# Reading a Helical Interface: A Minibinder Against Ribosomal Protein bS20

The target is bS20, a protein of the small ribosomal subunit, here from the cyanobacterium Gloeobacter violaceus; the chain shown may be one domain of it.

Target sequence: MPNIKSAIKRVDVAERNRQRNIAYKSMIKTFTKKFMTRLGEYAQSPSEAVLTEVQALLNQTFSRIDKAIKAGVIHTNTGARKKSRLDAALRTALAKAQAKAG

The binder is an 88-residue minibinder, and its starting sequence is the first baseline.

Starting binder: DDNSDELEDLLFKAFQLYLAIAAGEDEKASELRRALTRAAEIARGSGSDDPVTDDDIDTLFEAYESGDPDFDALFFEIFFRLLDVVFD

This is the structural model for those sequences.
Amino acid sequence: MPNIKSAIKRVDVAERNRQRNIAYKSMIKTFTKKFMTRLGEYAQSPSEAVLTEVQALLNQTFSRIDKAIKAGVIHTNTGARKKSRLDAALRTALAKAQAKAG
Amino acid sequence: DDNSDELEDLLFKAFQLYLAIAAGEDEKASELRRALTRAAEIARGSGSDDPVTDDDIDTLFEAYESGDPDFDALFFEIFFRLLDVVFD
Repeated sequence: MPNIKSAIKRVDVAERNRQRNIAYKSMIKTFTKKFMTRLGEYAQSPSEAVLTEVQALLNQTFSRIDKAIKAGVIHTNTGARKKSRLDAALRTALAKAQAKAG
Repeated sequence: DDNSDELEDLLFKAFQLYLAIAAGEDEKASELRRALTRAAEIARGSGSDDPVTDDDIDTLFEAYESGDPDFDALFFEIFFRLLDVVFD
């Protein structure tokens, strides 16, 4: 029965690693959704208070991406692409809000 | 993987098109429809648990064309169902 005990241990380690990766990716997902929801609300009804919250959510999302990179869950290049997309979304919303207000 | 990155690029493009439409660029609606349709195709091919269908996209754009105030809520419901696939 030693082979069965070793196989169970390897399954347990693999499951723990999968759950760790899921947790890091789940945090990025959670903050990305919060950011995009608030950014959409900003685009519909621009205000300085909502923009401040949007910027805080962007910073928190970047922090979660950085933590996932440090943990080896996502590659540096993947993280850089995610940040670039988020930043472009904010720039678009700001530009559209300014054009609408003007 | 390549499909996940393509899906994410399409979804962020779709979001930027949505922002443009919100700012009055109504000519972007057909491009948004195409981006969401393509994203839904990729997501279904990835085995999505909550697949976005052509009927869902039709409902969204019927709301847009009729000036239905539910358009924004329908967009985010569809958008986040697709975005979930990126993180799965």

The site lies on two target helices. One contributes residues from Lys25 to Gln44, the other from Thr78 to Lys100. Met36, Leu39 and Ala89 give it a greasy middle, while lysines and arginines supply positive charge around it. The binder answers with its helices 1 and 4. On helix 1, Asp5, Glu8 and Asp9 face target Arg81, Lys82 and Arg85, and Phe15 sits on the greasy middle. On helix 4, Phe76, Phe79, Phe80 and Phe87 run along the first target helix, with Asp84 paired to Lys33.

All structures here are modelled, and whether a change helps, hurts or leaves binding alone is likewise a computed judgment, not a measurement. Each variant is built on the baseline, the best design so far, and replaces it only if predicted to bind better.

## 1. Phe15, Glu25 and Asp72

In the baseline, binder Phe15 packs on target Met36, Leu39 and Ala89. Glu25, in a loop, forms a salt bridge with Lys96, and Asp72 on helix 4 just grazes Gln44. Would tyrosine in place of Phe15, glutamine in place of Glu25 and glutamate in place of Asp72 improve the binder's affinity for the target?

No, affinity is predicted to drop sharply, and the baseline stays. Tyr15 keeps the packing and even adds a hydrogen bond to the backbone of Gly40. Gln25 and Glu72, however, hold no steady contact. Losing a negative charge opposite Lys96 may be part of the cost.

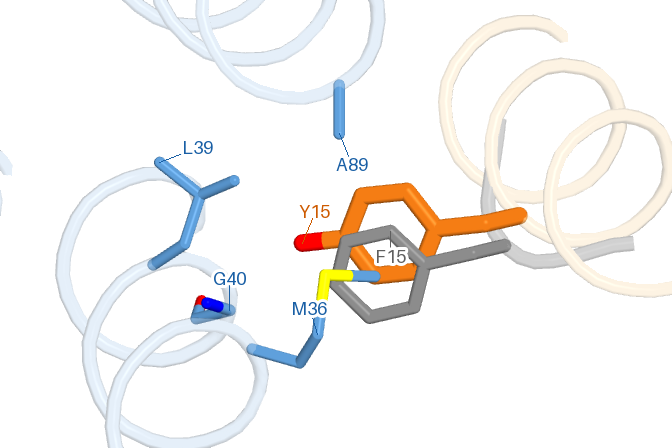
Tyrosine in place of Phe15, with target Met36, Leu39, Gly40 and Ala89; the old side chain is gray, the new one orange and the target's residues blue. Each close-up shows one of several predicted models, with close polar atoms joined by dashes; the discussion ignores those that don't recur across predictions.

## 2. Phe12, Gln16 and Phe80

Phe12 packs on Met36, Arg85 and Leu86. Gln16 hydrogen-bonds to the backbone of Ala88 and to Thr92, and Phe80 packs on Lys33 and Met36. If you tried isoleucine in place of Phe12, leucine in place of Gln16 and methionine in place of Phe80, what outcome for binding would you anticipate?

A large decline, by prediction; the baseline is unchanged. Ile12 keeps its predecessor's contacts, but Leu16 packs only on Ala88 and Ala89, and Met80 moves to Gly40 and Glu41. The binder shifts, and Asp5 trades Arg81 and Arg85 for Lys29. Leucine cannot make the glutamine's side-chain hydrogen bonds, which may contribute.

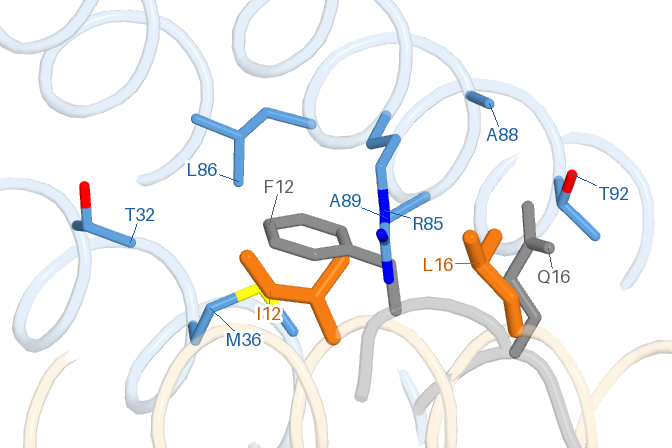
Isoleucine in place of Phe12 and leucine in place of Gln16, with target Thr32, Met36, Arg85, Leu86, Ala88, Ala89 and Thr92.

## 3. Leu19, Ala22, Phe80 and Leu83

Leu19 packs on Thr92 and Ala93, and Ala22 lightly brushes Lys100. On helix 4, Phe80 covers Lys33 and Met36, while Leu83 skims Thr32, Lys33 and Met36. Is predicted binding lower or higher after valine replaces Leu19, methionine Ala22, histidine Phe80 and arginine Leu83?

Lower, by a wide margin, so the baseline holds. Val19 now touches Thr92 and Lys96, Met22 packs on Lys96, and His80 finds no steady partner. Arg83 packs on Lys33 and hydrogen-bonds to Thr37. The pose shifts, and Asp5 loses Arg85. Placing a positive arginine beside a lysine is probably unfavorable.

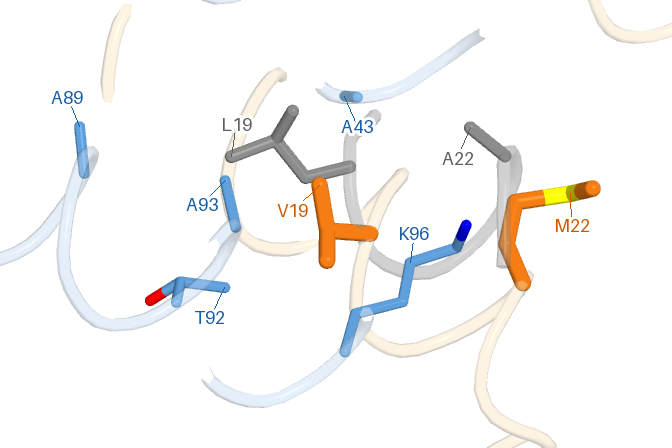
Valine in place of Leu19 and methionine in place of Ala22, with target Ala43, Ala89, Thr92, Ala93 and Lys96.

## 4. Phe15, Tyr18, Phe76 and Phe87

Phe15 packs on Met36, Leu39 and Ala89; Tyr18 hydrogen-bonds to Gln44; Phe76 packs on Met36 and Thr37; Phe87 packs on Ile28 and Lys29. Evaluate the effect on affinity of leucine in place of Phe15, arginine in place of Tyr18, histidine in place of Phe76 and glutamine in place of Phe87.

Affinity is predicted to fall steeply, and the baseline remains. The model offers no trustworthy placement for this variant, so its new contacts cannot be read. Three aromatic rings leave the greasy surface at once, a likely reason, though the mutations cannot be separated.

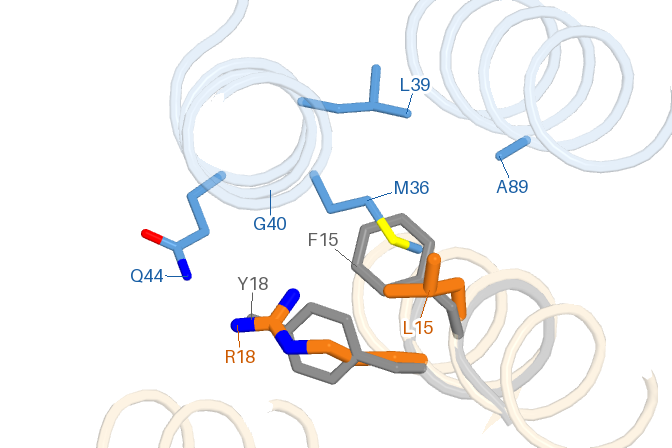
Leucine in place of Phe15 and arginine in place of Tyr18, laid onto the earlier design's pose, with target Met36, Leu39, Gly40, Gln44 and Ala89.

## 5. Phe15, Phe79, Phe80 and Leu83

Phe15 holds Met36, Leu39 and Ala89. Phe79 packs on Met36, Phe80 on Lys33 and Met36, and Leu83 only grazes that area. Is the variant with isoleucine in place of Phe15, glutamate in place of Phe79, leucine in place of Phe80 and tyrosine in place of Leu83 worse at binding than the baseline?

Yes, much worse, according to the prediction; the baseline is kept. No reliable docked arrangement emerges. Glutamate at position 79 would put a charge where a phenylalanine met Met36, which probably hurts, but the other mutations may matter as much.

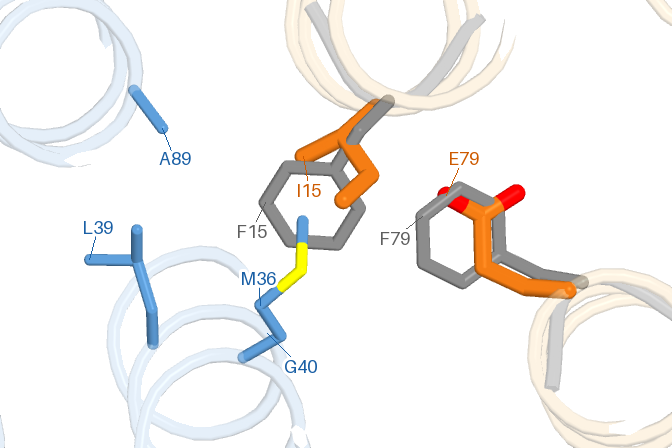
Isoleucine in place of Phe15 and glutamate in place of Phe79, laid onto the earlier design's pose, with target Met36, Leu39, Gly40 and Ala89.

## 6. Glu8, Phe15, Leu19 and Phe79

Glu8 forms salt bridges with Lys82 and Arg85. Phe15 packs on Met36, Leu39 and Ala89, Leu19 on Thr92 and Ala93, and Phe79 on Met36. Do arginine in place of Glu8, leucine in place of Phe15, alanine in place of Leu19 and lysine in place of Phe79 weaken the interaction?

Yes, the interaction is predicted to weaken greatly, and the baseline stands. The variant's position on the target is too uncertain to assign contacts. Arg8 would face Lys82 and Arg85, like charge against like, so repulsion is a reasonable suspect.

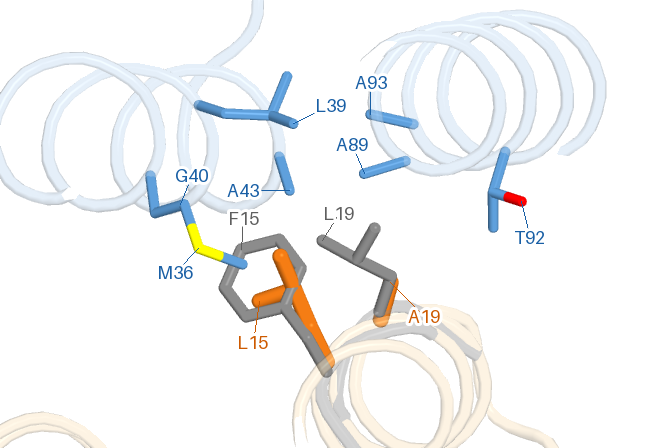
Alanine in place of Leu19 and leucine in place of Phe15, laid onto the earlier design's pose, with target Met36, Leu39, Gly40, Ala43, Ala89, Thr92 and Ala93.

## 7. Glu8, Asp9 and Asp72

Glu8 pairs with Lys82 and Arg85, Asp9 pairs with Arg85, and Asp72 makes a marginal contact with Gln44. Would methionine in place of Glu8, proline in place of Asp9 and glutamate in place of Asp72 improve affinity?

No, a large loss of affinity is predicted, leaving the baseline as it was. The modelling gives no dependable pose. Two negative charges facing basic residues are gone, and proline tends to disrupt a helix; either could plausibly contribute.

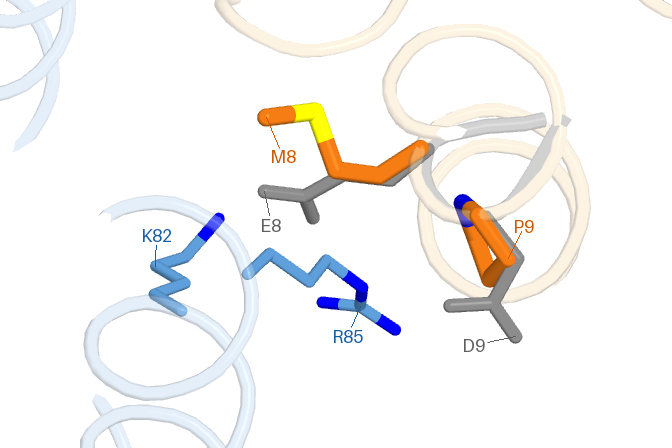
Methionine in place of Glu8 and proline in place of Asp9, laid onto the earlier design's pose, with target Lys82 and Arg85.

## 8. Phe12, Phe15 and Phe80

These three rings all meet Met36: Phe12 also packs on Arg85 and Leu86, Phe15 on Leu39 and Ala89, and Phe80 on Lys33. With lysine in place of Phe12, tyrosine in place of Phe15 and threonine in place of Phe80, what outcome for binding would you anticipate?

A marked decline is predicted, and the baseline carries on. The new contacts stay unresolved because the pose is not credible. Lys12 would bring positive charge close to Arg85, a probable handicap, while Thr80 is too small to replace a ring.

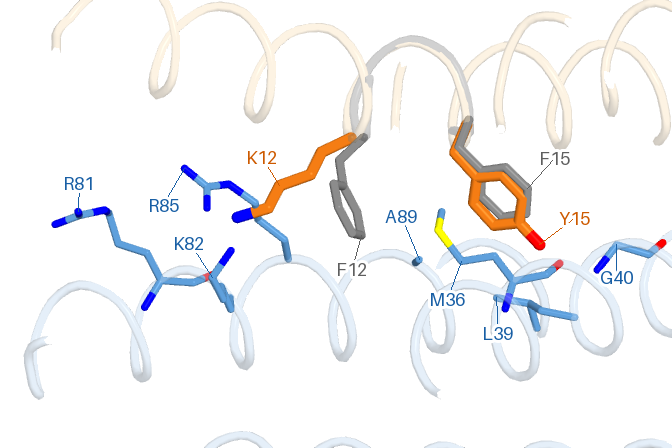
Tyrosine in place of Phe15 and lysine in place of Phe12, laid onto the earlier design's pose, with target Met36, Leu39, Gly40, Arg81, Lys82, Arg85 and Ala89.

## 9. Phe12, Gln16 and Phe76

Phe12 packs on Met36, Arg85 and Leu86. Gln16 hydrogen-bonds to Thr92 and to the backbone of Ala88, and Phe76 packs on Met36 and Thr37. Is predicted binding lower or higher after serine replaces Phe12, isoleucine Gln16 and asparagine Phe76?

Neither; it comes out about the same, so the baseline is retained. Ser12 touches only Arg85, Ile16 packs on Ala88 and Thr92, and Asn76 has no steady contact. Asp84 gains packing on Lys29. The contacts do not show what offsets the lost rings.

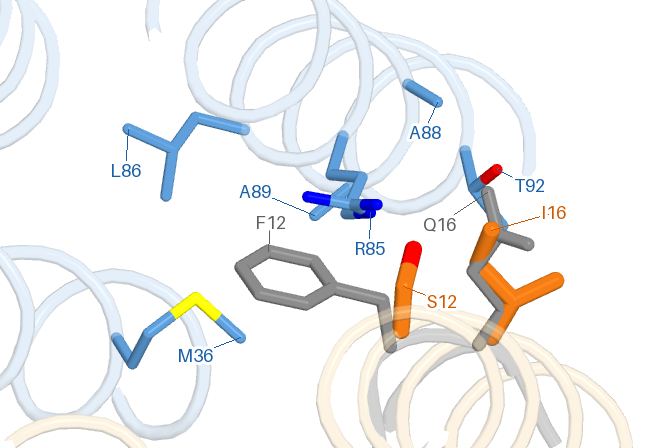
Isoleucine in place of Gln16 and serine in place of Phe12, with target Met36, Arg85, Leu86, Ala88, Ala89 and Thr92.

## 10. Glu8, Gln16, Ala20 and Phe79

Glu8 bridges to Lys82 and Arg85, Gln16 hydrogen-bonds to Thr92 and the Ala88 backbone, Ala20 skirts Lys96, and Phe79 packs on Met36. Evaluate the effect on affinity of lysine in place of Glu8, leucine in place of Gln16, serine in place of Ala20 and tryptophan in place of Phe79.

Affinity is predicted to decrease heavily; the baseline does not change. Again the model cannot settle the binder on the site. Lys8 would reverse the charge opposite two basic residues, which is the plainest likely problem, though not an isolated one.

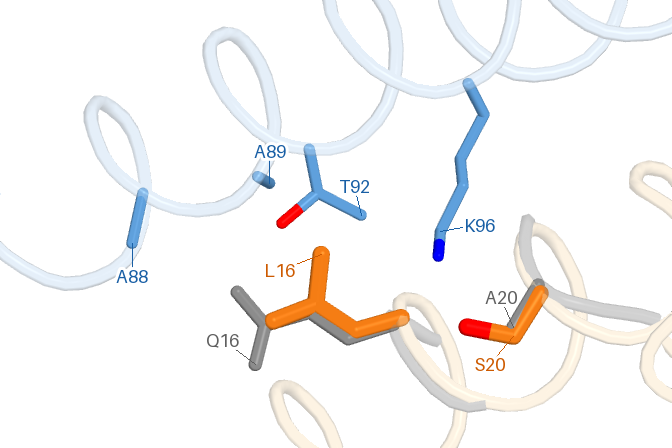
Leucine in place of Gln16 and serine in place of Ala20, laid onto the earlier design's pose, with target Ala88, Ala89, Thr92 and Lys96.

## 11. Phe12, Phe15, Leu19 and Phe80

Phe12 packs on Met36, Arg85 and Leu86, Phe15 on Met36, Leu39 and Ala89, Leu19 on Thr92 and Ala93, and Phe80 on Lys33 and Met36. Is the variant with serine in place of Phe12, histidine in place of Phe15, isoleucine in place of Leu19 and glycine in place of Phe80 worse than the baseline?

Yes, far worse by prediction, and the baseline persists. No placement is firm enough to describe. Gly80 has no side chain to cover Met36, and glycine also loosens helices, so that mutation is a fair suspect among several.

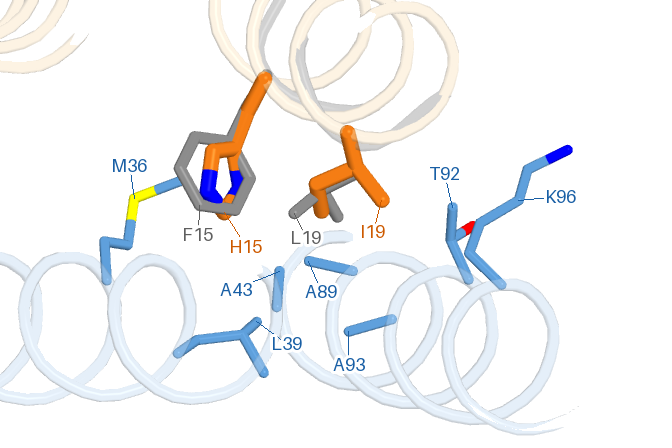
Histidine in place of Phe15 and isoleucine in place of Leu19, laid onto the earlier design's pose, with target Met36, Leu39, Ala43, Ala89, Thr92, Ala93 and Lys96.

## 12. Phe12, Ala20, Arg33 and Phe80

Phe12 packs on Met36, Arg85 and Leu86; Ala20 comes near Lys96; Arg33, on helix 2, has no steady target contact; Phe80 packs on Lys33 and Met36. Do serine in place of Phe12, isoleucine in place of Ala20, glutamate in place of Arg33 and serine in place of Phe80 weaken the interaction?

Yes, substantially, the prediction says, and the baseline is not replaced. Ser12 keeps only Arg85, Ile20 packs on Lys96, and Glu33 still touches nothing. Ser80 hydrogen-bonds to Lys33 but leaves Met36, and Asp5 loses Arg85. Serine is probably too small and polar to do the work of Phe80.

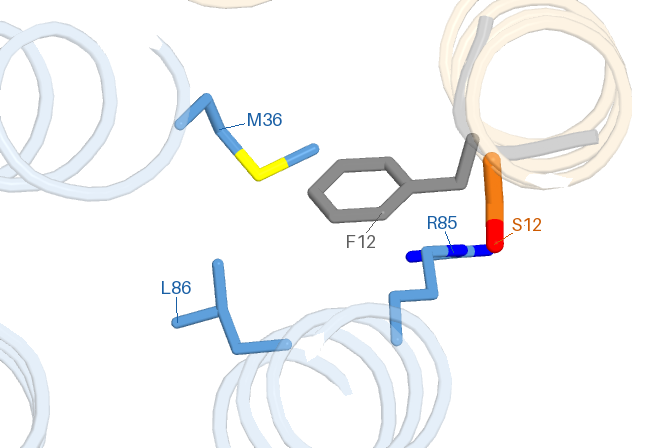
Serine in place of Phe12, with target Met36, Arg85 and Leu86.

## 13. Asp5, Phe15 and Ala20

Asp5 forms salt bridges with Arg81 and Arg85, Phe15 packs on Met36, Leu39 and Ala89, and Ala20 sits at the edge of Lys96. Would asparagine in place of Asp5, lysine in place of Phe15 and glycine in place of Ala20 improve affinity?

No, affinity is predicted to drop by a large amount, and the baseline survives. The pose cannot be trusted. Lys15 would place a charge against the greasy middle of the site, and Asn5 has none to offer the arginines; both probably count against the variant.

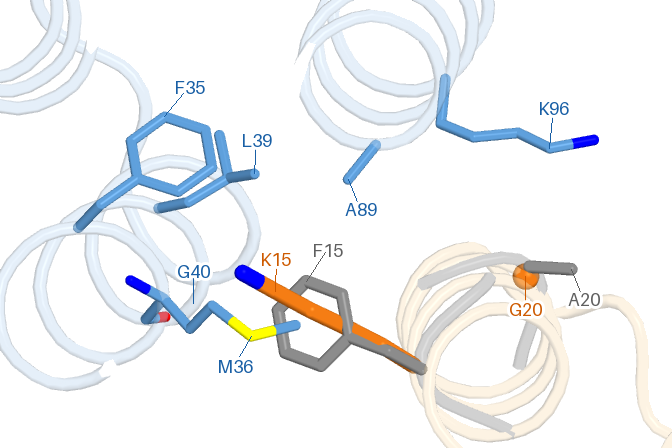
Lysine in place of Phe15 and glycine in place of Ala20, laid onto the earlier design's pose, with target Phe35, Met36, Leu39, Gly40, Ala89 and Lys96.

## 14. Asp5, Glu8, Ala20 and Ala23

Asp5 pairs with Arg81 and Arg85, Glu8 with Lys82 and Arg85; Ala20 approaches Lys96 and Ala23 packs on it. If you tried glutamine in place of Asp5, tryptophan in place of Glu8, valine in place of Ala20 and tyrosine in place of Ala23, what would you anticipate?

A severe decline in predicted binding; the baseline stays put. The variant has no well-defined seat on the target. Two acidic side chains facing three basic ones have become uncharged, which likely costs attraction.

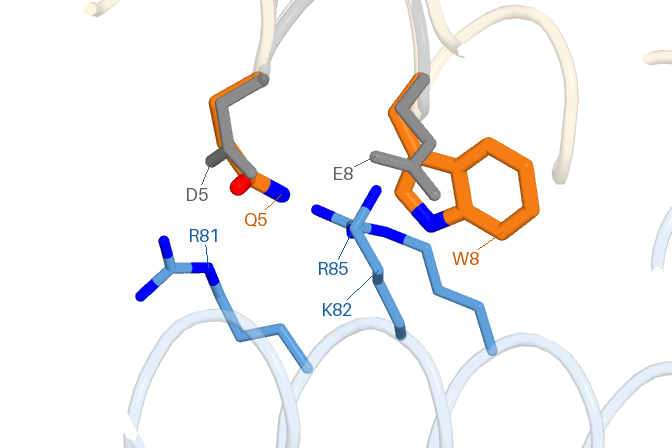
Tryptophan in place of Glu8 and glutamine in place of Asp5, laid onto the earlier design's pose, with target Arg81, Lys82 and Arg85.

## 15. Glu8, Phe15 and Phe87

Glu8 bridges to Lys82 and Arg85, Phe15 packs on Met36, Leu39 and Ala89, and Phe87 packs on Ile28 and Lys29. Is predicted binding lower or higher after arginine replaces Glu8, leucine Phe15 and serine Phe87?

Much lower, and the baseline is untouched. The binder adopts a different pose: Arg8 packs on Thr92, Leu15 on Met36 and Gly40, and Ser87 barely reaches Ala88. Reversing the charge at position 8 probably removes an anchor, though the three mutations remain entangled.

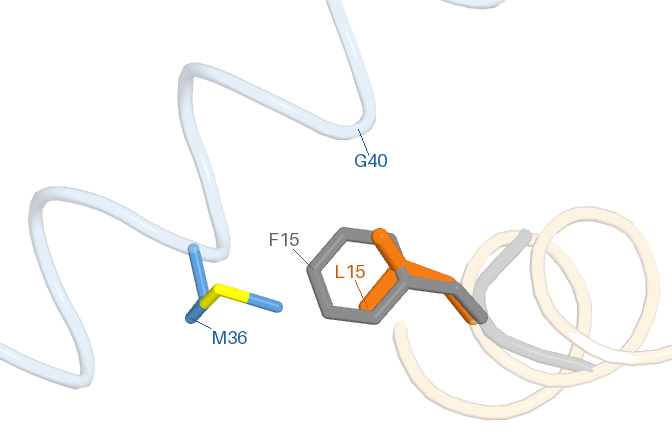
Leucine in place of Phe15, with the old binder laid onto the new pose and target Met36 and Gly40 shown.

## 16. Phe12, Ala23, Glu27 and Asp88

Phe12 packs on Met36, Arg85 and Leu86, and Ala23 packs on Lys96. Glu27 on helix 2 and Asp88 at the chain's end have no steady target contact. Evaluate the effect on affinity of serine in place of Phe12, Ala23 and Glu27, and glutamine in place of Asp88.

Affinity is predicted to increase, and this variant becomes the new baseline. Ser12 keeps only Arg85, and Ser23 stays on Lys96. Leu19 gains Ala89 but loses Ala93, while Phe15 lets go of Leu39. These contacts do not explain the gain, and no single mutation can claim it.

## 17. Phe80, Asp84 and Phe87

In the new baseline, Phe80 packs on Lys33 and Met36, Asp84 forms salt bridges with Lys29 and Lys33, and Phe87 packs on Ile28 and Lys29. Is the variant with arginine in place of Phe80, glutamate in place of Asp84 and glutamine in place of Phe87 worse than the baseline?

Yes, it is predicted to be far worse, so the baseline from section 16 remains. The pose is unconvincing, and contacts cannot be assigned. Arg80 would set positive charge near Lys33, a likely source of repulsion.

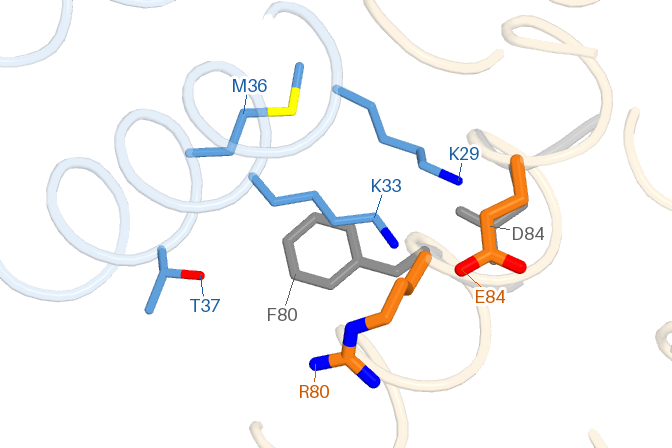
Arginine in place of Phe80 and glutamate in place of Asp84, laid onto the earlier design's pose, with target Lys29, Lys33, Met36 and Thr37.

## 18. Gln16, Lys28 and Ala35

Gln16 now packs on and hydrogen-bonds to Thr92. Lys28 and Ala35, both on helix 2, have no steady contact with the target. Do isoleucine in place of Gln16, alanine in place of Lys28 and tyrosine in place of Ala35 weaken the interaction?

No, the interaction is predicted to tighten, and this variant becomes the baseline. Ile16 packs on Ala88 and Thr92, Asp5 adds packing on Arg81, and Phe15 regains Leu39, though Leu19 leaves Thr92. A greasy side chain probably suits Ala88, but the helix 2 mutations may also contribute.

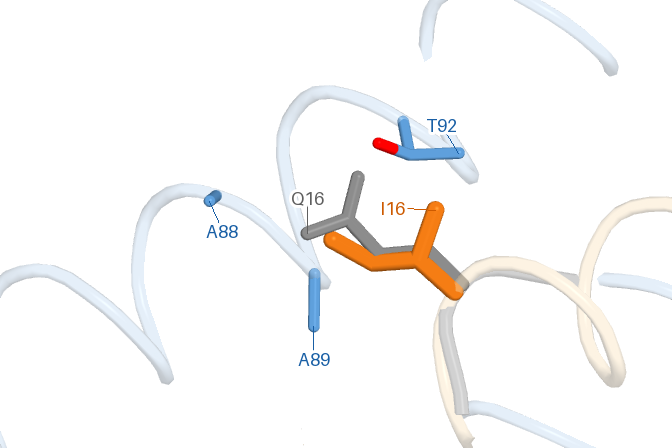
Isoleucine in place of Gln16, with target Ala88, Ala89 and Thr92.

## 19. Glu8, Phe15, Phe76 and Gln88

Glu8 pairs with Lys82 and Arg85, Phe15 packs on Met36, Leu39 and Ala89, Phe76 packs on Met36 and Thr37, and Gln88 glances off Lys25. Would aspartate in place of Glu8, leucine in place of Phe15, methionine in place of Phe76 and leucine in place of Gln88 improve affinity?

No, predicted affinity falls far below the baseline, which is kept. The model finds no secure pose. Asp8 keeps the charge but is shorter, and two rings are lost from the greasy surface; any of these may matter.

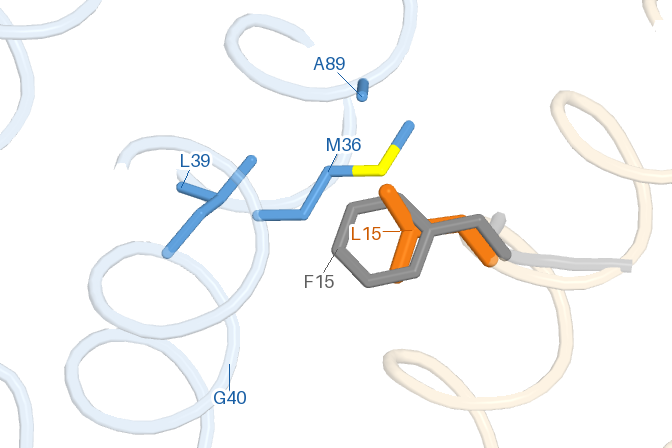
Leucine in place of Phe15, laid onto the earlier design's pose, with target Met36, Leu39, Gly40 and Ala89.

## The best design and what the target wants

The overall best is the variant from section 18, which also carries the mutations from section 16. It is predicted to bind far better than the start.

Final binder: DDNSDELEDLLSKAFILYLAIASGEDSAASELRRYLTRAAEIARGSGSDDPVTDDDIDTLFEAYESGDPDFDALFFEIFFRLLDVVFQ

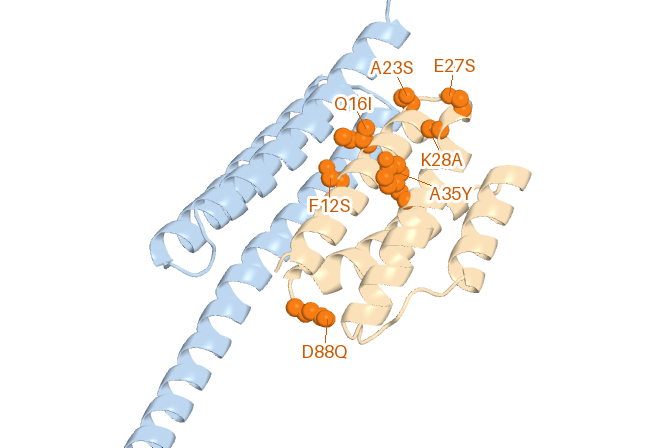
The whole final complex, with the target pale blue, the binder pale orange and the side chains that differ from the start as orange spheres.

The predictions favor a binder that matches this site's two characters, greasy and positive. At the center, they favor phenylalanine at position 15, against Met36, Leu39 and Ala89. Every variant that changes it, whether to tyrosine, leucine, isoleucine, histidine or lysine, is predicted far worse, though always alongside other mutations. Phe80, over Lys33 and Met36, shows the same pattern, as do Phe79 and Phe87 in fewer trials. Phe76 is less clear: asparagine there appears in a variant that breaks even.

Around the center, acidic side chains suit the basic residues: Asp5, Glu8 and Asp9 toward Arg81, Lys82 and Arg85, Glu25 toward Lys96, and Asp84 toward Lys29 and Lys33. Every variant altering one of these is predicted far worse, even where the charge is kept, so both charge and length may matter. Positive side chains facing these residues look best avoided.

Other positions tolerate change. Serine at position 12 appears in both improved designs, but also in failures where Phe80 is lost too. Isoleucine at position 16 appears in a neutral variant and an improved one, whereas leucine there appears only in poor ones. Serine at position 23 is accepted beside Lys96. Since mutations came in groups, these remain leanings rather than rules, and whether any of these designs truly binds is unknown.